# Mutational analysis of a nanobody against a thioredoxin-like domain

The nanobody covers a surface of loops and adjoining helices on a thioredoxin-like fold domain-containing protein from Candidatus Giovannonibacteria. Aliphatic, aromatic and methionine side chains lie there among glycines and polar residues.

Target sequence: MASLQSLSVPGCVECKKFDDWWSKNSPLFPGVKYEKIVMGEDPRWQELVLKYQIMSSPGILVDGELFSSGGVNTAKLTEKLSAIGGSALGGKELGG

Starting nanobody: EVQLVESGGGLVQAGGSLRLSCVASGITIENHIMAWYRQPPGNERDWVATILKGRTFYADSVKGRFTVSRDNAKNTLYLQMNSLEPEDTATYYCWDFDTKIWGQGTLVTVSS

Modelled complex:
């Protein structure tokens, strides 16, 4: 239902940190569809970075809107994704 | 024959500046996606900066300190490095995403 896209550059340190975080934390967001869009591999990369005037990597889009660029504040992203994807399903609730 | 040749590396004190050049021959780089990468001793090549149609993109670690630019008349890519830190010590490589060609690298050593 909700979409999460990262606009990534090969060899980008902050992109790798985000990839590692998402790999470990994606089960917390089952209603989120994730796509990684890589410079030089996916022609959408150029279109999106120009559209949003992105000047750092990764560029993070949530439901097609720019959330951040550069190092990712994962606490804020968690809040954003939980609010969109249904907090009862996308995060810890009553279980903890 | 297609070549990218970097130059301008050297030893510099922390806080100093250097300008790297990457001269292309055998191709015209004007509309190419061009990038600088760096390889710290014993580490992987890390992305530093990219230029695409006059737009520039930077790794967080160099943003505000480094500037990538291109002089199309000279078929040359530049990296202006200011406020250098010891962590910037690396071999710097020019990369052409369109042709998938690396330069040979130029060593930058930043002493504390």
């Amino acid at each position: 239902m909700a979409s999460l896209q990262s606009l990534s550059v090969p060899g980008c340190v902050e992109c790798k940190k985000f990839d590692d975080w998402w790999s470990k934390n994606s089960p917390l967001f089952p209603g989120v569809k994730y796509e990684k869009i890589v410079m030089g591999e996916d022609p959408r990369w150029q279109e999106l970075v120009l559209k949003y005037q992105i000047m750092s990597s990764p560029g993070i889009l949530v439901d097609g809107e720019l959330f951040s660029s550069g190092g990712v504040n994962t606490a804020k992203l968690t809040e954003k994704l939980s609010a969109i994807g249904g907090s009862a399903l996308g995060g810890k609730e009553l279980g903890g | 024959e297609v070549q990218l040749v970097e130059s301008g590396g050297g030893l510099v004190q922390a806080g100093g500046s250097l300008r790297l050049s990457c001269v292309a021959s055998g191709i015209t780089i004007e509309n190419h996606i061009m990038a600088w990468y760096r390889q710290p001793p014993g580490n992987e090549r890390d992305w530093v900066a990219t230029i695409l149609k006059g737009r520039t993109f930077y790794a967080d670690s160099v943003k505000g300190r480094f500037t990538v630019s291109r002089d199309n008349a000279k078929n040359t890519l530049y990296l202006q490095m200011n406020s250098l830190e010891p962590e910037d010590t690396a071999t710097y490589y020019c990369w052409d995403f369109d042709t998938k060609i690396w330069g040979q690298g130029t060593l930058v050593t930043v002493s504390s």

All structures and binding outcomes described here are predicted, and none is measured. Residues are numbered sequentially along each chain, without an antibody numbering scheme.

At the start, binder framework residues Tyr37, Asp46 and Trp47 meet the target segment from Val9 to Val13. The second complementarity-determining region (CDR2) covers the target helix bearing Trp45, Gln46, Val49 and Leu50, and the loop that follows. Binder Phe97, in CDR3, rests on target Pro10 and Met39. Each step mutates the reference, meaning the best design so far, and its mutations carry forward only if they improve on it.

## Step 1: I33F + F57Y + F97L

Binder Ile33, in CDR1, grazes target Met39. Binder Phe57, in CDR2, lies against target Trp45, Val49, Ile54 and Met55, while Phe97 contacts target Pro10 and Met39. Following I33F + F57Y + F97L, the target is predicted to be bound less well than by the reference.

Phe33 reaches target Met39, Trp45 and Gln46, but Tyr57 loses target Trp45, Leu97 loses target Pro10, and binder Trp47 no longer packs against target Gly11. Added bulk at position 33 or a hydroxyl in a nonpolar patch may be responsible, but the effects cannot be separated.

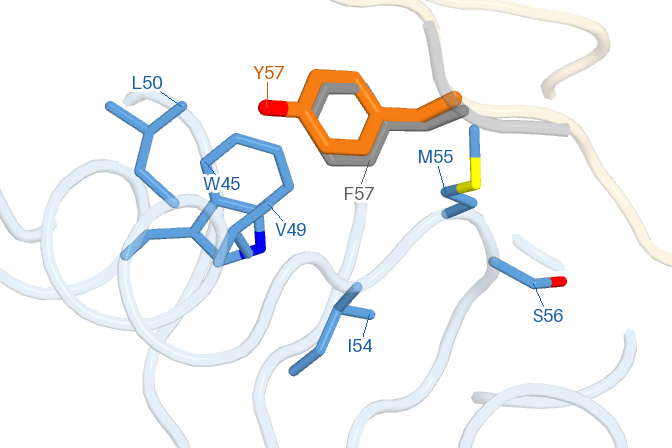
F57Y is shown near target Trp45, Val49, Ile54 and Met55, with the old side chain gray, the new one orange and target residues blue. These views use one predicted model apiece and draw its polar contacts as dashes; the text goes by what most predictions agree on, which may be fewer bonds.

## Step 2: I33M

Binder Ile33, at the edge of target Met39, now changes alone. Predicted affinity after I33M stands below that of the reference.

Met33 settles against target Met39 and Trp45, and target Ser56 exchanges a hydrogen bond with the binder Tyr58 backbone for one with binder Lys63. A longer side chain may shift how the nanobody sits, so added contact need not be a benefit.

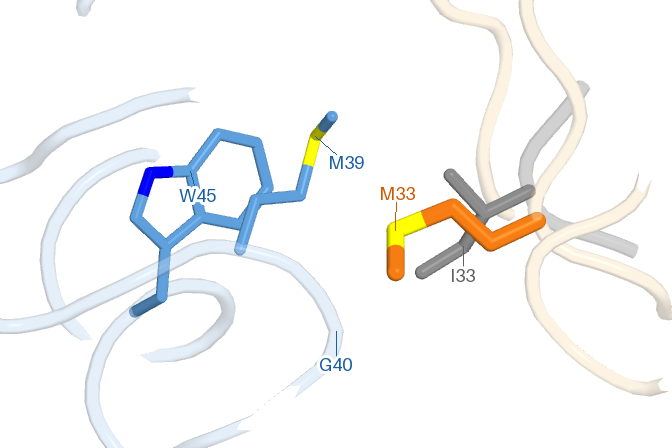
I33M is shown with target Met39, Gly40 and Trp45.

## Step 3: L52I

Binder Leu52, in CDR2, rests against target Gln46. Against the reference, L52I likely ties on predicted binding.

Ile52 keeps that contact and adds target Trp45. The two isomers presumably offer the helix a similar nonpolar surface, and the starting design remains the reference.

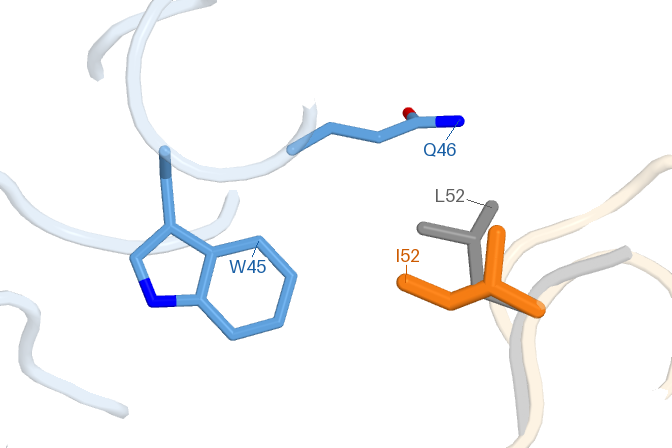
L52I is shown with target Trp45 and Gln46.

## Step 4: T28N + H32D + F57L

Binder Thr28 and His32, in CDR1, have no persistent target contact, whereas Phe57 covers target Trp45, Val49, Ile54 and Met55. According to the prediction, the T28N + H32D + F57L variant binds better than the reference, which it replaces.

Leu57 retains those partners and adds target Ser56, while binder Phe97 moves from target Met39 to Gly40. Asn28 and Asp32 stay clear of the target. Leucine may fit the patch more easily than a rigid ring, although indirect effects from CDR1 cannot be excluded.

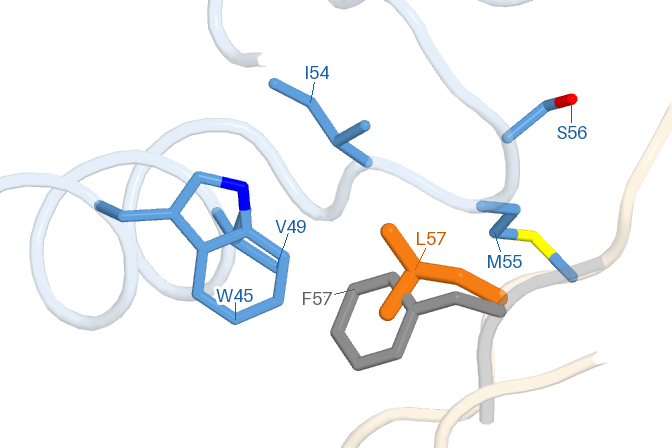
F57L is shown with target Trp45, Val49, Ile54, Met55 and Ser56.

## Step 5: Y58S

Binder Tyr58, in CDR2, hydrogen-bonds through its backbone to target Ser56 and to the backbone of target Met55. Swapped into the reference, Y58S leaves computed binding essentially unaltered.

Ser58 preserves both bonds, and binder Phe97 regains target Met39. The ring is probably dispensable because this position works through its main chain.

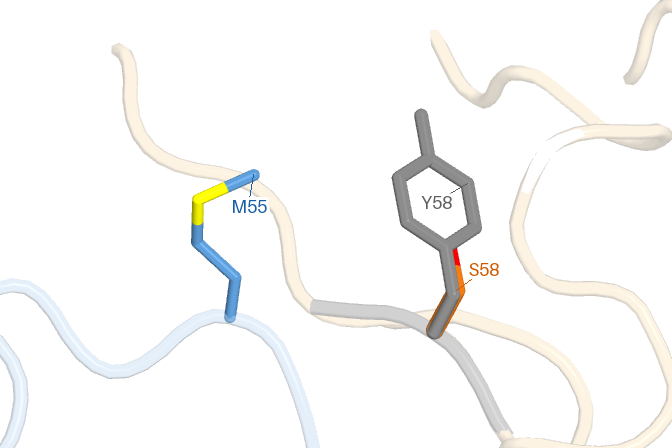
Y58S is shown with target Met55.

## Step 6: R55M

In the reference, binder Arg55 of CDR2 leans on target Gln53. Following R55M, the target is expected to be bound more tightly, and the variant becomes the reference.

Binder Met55 contacts target Val49 and Leu50 as well as Gln53, and binder Phe97 engages target Pro10 and Met39. Removing a large, positively charged group from beside the nonpolar helix face is a plausible source of the gain.

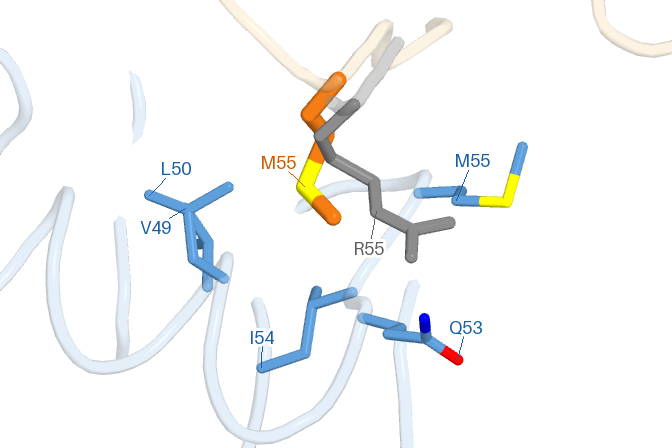
R55M is shown with target Val49, Leu50 and Gln53.

## Step 7: T50V

Binder Thr50, in CDR2, sits against target Met39. Modelled affinity after T50V stands about level with that of the reference.

Val50 contacts target Val9 instead. Binder Glu44 and Asp46 gain interactions with target Val13, while binder Trp47 loses its backbone hydrogen bond to target Gly11. Valine has nearly the shape of threonine, so the tie suggests that the hydroxyl is not essential.

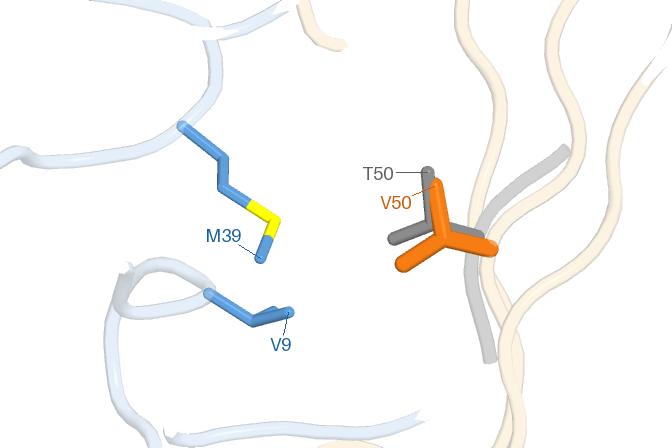
T50V is shown with target Val9 and Met39.

## Step 8: T50S

Binder Thr50, still against target Met39, now gives up its methyl group. Against the reference, T50S likely loses on predicted binding.

Ser50 still touches target Met39, as binder Ile33 now does, so the contacts do not explain the loss. Together with the valine result, it suggests that a branched side chain fills this space or steadies the strand better.

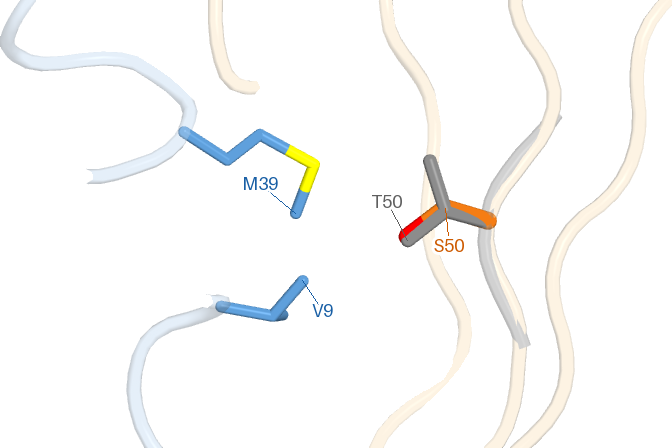
T50S is shown with target Val9 and Met39.

## Step 9: M55E + L57V + F97S

Binder Met55 contacts target Val49, Leu50 and Gln53; Leu57 contacts target Trp45, Ile54 and Met55; and Phe97 contacts target Pro10 and Met39. According to the prediction, the M55E + L57V + F97S variant binds much as the reference does.

Glu55 keeps only target Leu50, Val57 meets target Met55 and Ser56, and Ser97 just brushes target Gly40. New contacts may compensate, since binder Ile33 settles on target Met39 and Gln46 and binder Leu52 reaches target Val49. The tie does not show that each mutation is neutral alone.

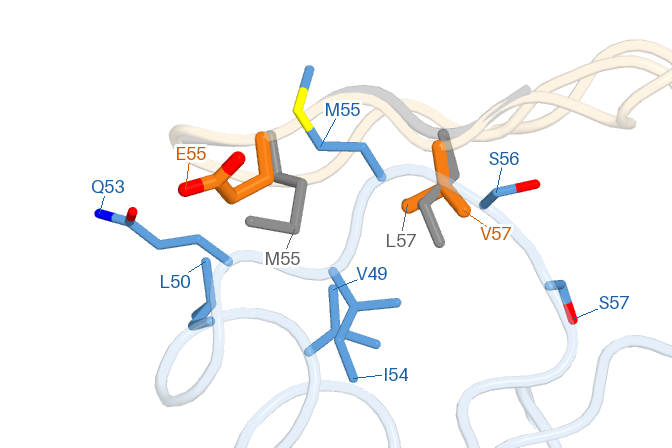
L57V and M55E are shown with target Val49, Leu50, Gln53, Ile54, Met55 and Ser56.

## Step 10: M55P

Binder Met55 again starts against target Val49, Leu50 and Gln53. Swapped into the reference, M55P impairs predicted binding.

Pro55 retains only target Leu50. Binder Phe97 loses target Pro10, and binder Trp95 gains target Met39. Glu55 has equally limited contact in a variant that ties, so the likelier cause is the constraint that proline places on the CDR2 backbone.

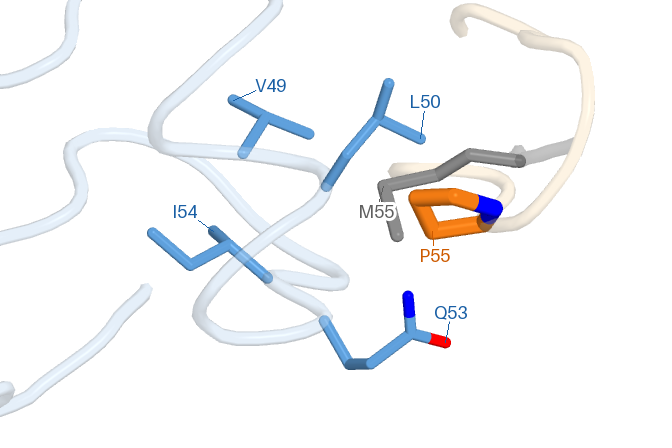
M55P is shown with target Val49, Leu50, Gln53 and Ile54.

## Step 11: I33S

Binder Ile33 makes only glancing contact with target Met39 and Gln46. Following I33S, the target is predicted to be bound better than by the reference, and the mutation is carried forward.

Ser33 touches the same residues just as lightly, so the contacts offer no explanation. Given the loss with methionine, a small side chain may simply leave room for the surrounding interface to settle.

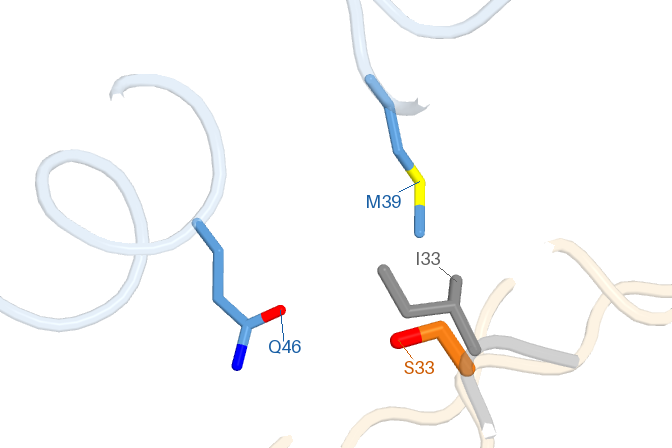
I33S is shown with target Met39 and Gln46.

## Step 12: M55T

In the new reference, binder Met55 spans target Val49, Leu50, Gln53, Ile54 and Met55. Computed affinity after M55T stands roughly level with that of the reference.

Thr55 contacts only target Leu50, so the broad reach of methionine appears unnecessary. This supports the inference that R55M helps mainly by removing arginine.

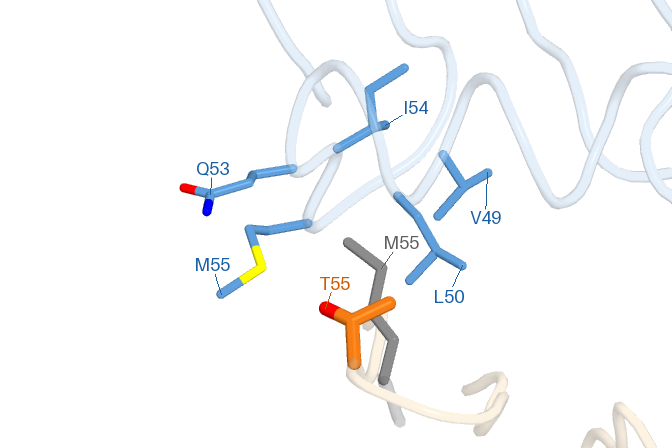
M55T is shown with target Val49, Leu50, Gln53, Ile54 and Met55.

## Step 13: L52V

Binder Leu52 now lies against target Trp45 and Gln46. Against the reference, L52V likely ties on modelled binding.

Val52 keeps both partners, and both it and binder Lys53 reach target Leu50. As with isoleucine, the helix seems indifferent to the exact shape of a branched aliphatic residue here.

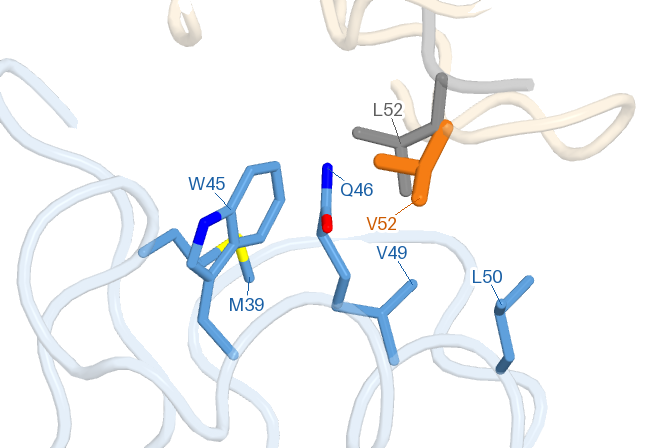
L52V is shown with target Trp45, Gln46 and Leu50.

## Step 14: L57N

Binder Leu57 occupies the patch formed by target Trp45, Ile54 and Met55. According to the prediction, the L57N variant binds worse than the reference.

Asn57 hydrogen-bonds to target Ser57 and the target Ile54 backbone, and lies against target Met55 and Ser56. It loses target Trp45, however, and target Ser56 trades its hydrogen bonds with binder Tyr58 and Asp60 for one with Lys63. Valine also misses Trp45 in a variant that ties, so the penalty probably reflects burying a polar amide or disturbing the neighbouring bonds.

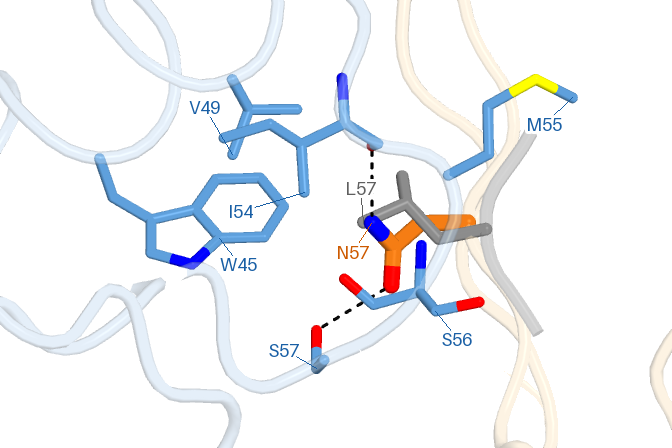
L57N is shown with target Trp45, Ile54, Met55, Ser56 and Ser57.

## Step 15: Y58R

Binder Tyr58 holds target Met55 and Ser56 through its main chain. Swapped into the reference, Y58R makes no appreciable difference to predicted binding.

Arg58 keeps both hydrogen bonds. Binder Lys53 gains contact with target Leu50, and binder Lys100 bonds to the target Gly40 backbone. As with serine, the side chain at position 58 appears to matter little.

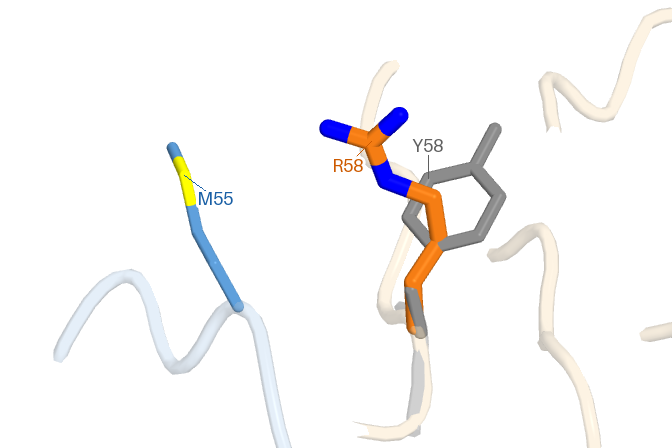
Y58R is shown with target Met55.

## Step 16: K100I

Binder Lys100, in CDR3, only skims target Gly40. Following K100I, the target is expected to be bound more weakly than by the reference.

Ile100 has no lasting target contact, a change too small to explain the result. Lysine may supply a transient polar interaction or help maintain the shape of CDR3.

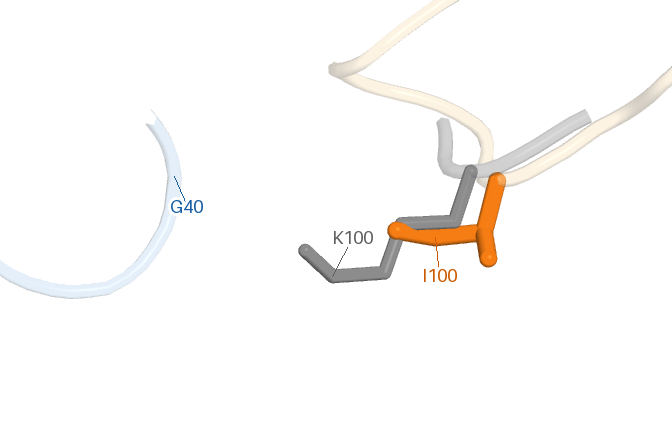
K100I is shown with target Gly40.

## Step 17: S33P

Binder Ser33 lightly touches target Met39 and Gln46. Predicted affinity after S33P stands about level with that of the reference.

Pro33 grazes only target Gln46. The tie suggests that compactness matters more here than the serine hydroxyl.

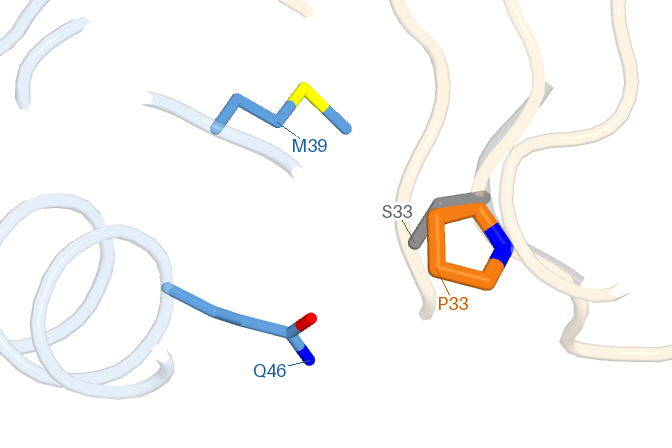
S33P is shown with target Met39 and Gln46.

## The resulting design: T28N + H32D + I33S + R55M + F57L

The best design is the reference established in step 11. It is predicted to bind far better than the starting nanobody, and its interface is modelled with confidence.

Final nanobody: EVQLVESGGGLVQAGGSLRLSCVASGINIENDSMAWYRQPPGNERDWVATILKGMTLYADSVKGRFTVSRDNAKNTLYLQMNSLEPEDTATYYCWDFDTKIWGQGTLVTVSS

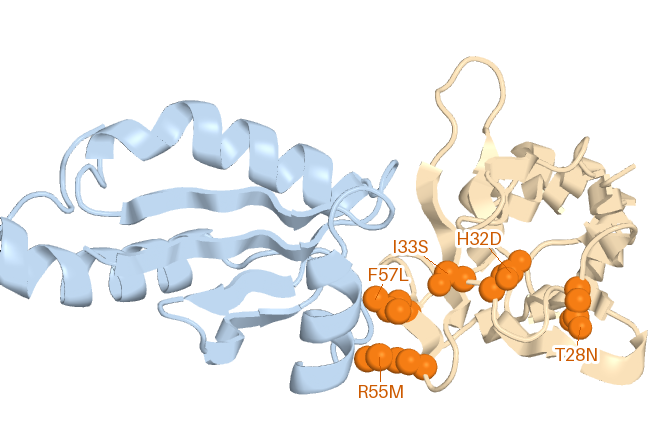
The whole complex is shown with the target pale blue, the binder pale orange and the side chains that differ from the start as orange spheres.

## What the predictions favor

The modelled interface rests on both framework and CDR residues. Binder Tyr37 and Trp47 grip the target loop from Val9 to Cys12 through packing and hydrogen bonds to its backbone. Binder Glu44 forms a salt bridge with target Lys16, and binder Asp60 bonds to target Ser56 and Gly71 despite the nearby like charge of target Glu14. These binder residues are never varied, and Phe97, on target Pro10 and Met39, is never varied alone, so their preferences remain open.

In CDR2, the predictions favor a nonpolar residue such as leucine at position 57, facing target Trp45, Ile54 and Met55. They favor threonine or valine at 50 and accept leucine, isoleucine or valine at 52. Methionine or threonine suits position 55, while 58 pairs through its backbone and tolerates very different side chains. Outside CDR2, they favor a compact residue at 33 and retention of Lys100.

The choices to avoid are bulk at binder position 33, serine at 50, arginine or proline at 55, asparagine at 57 and isoleucine at 100. On this surface, suitable size and polarity are a better guide to predicted binding than added contacts.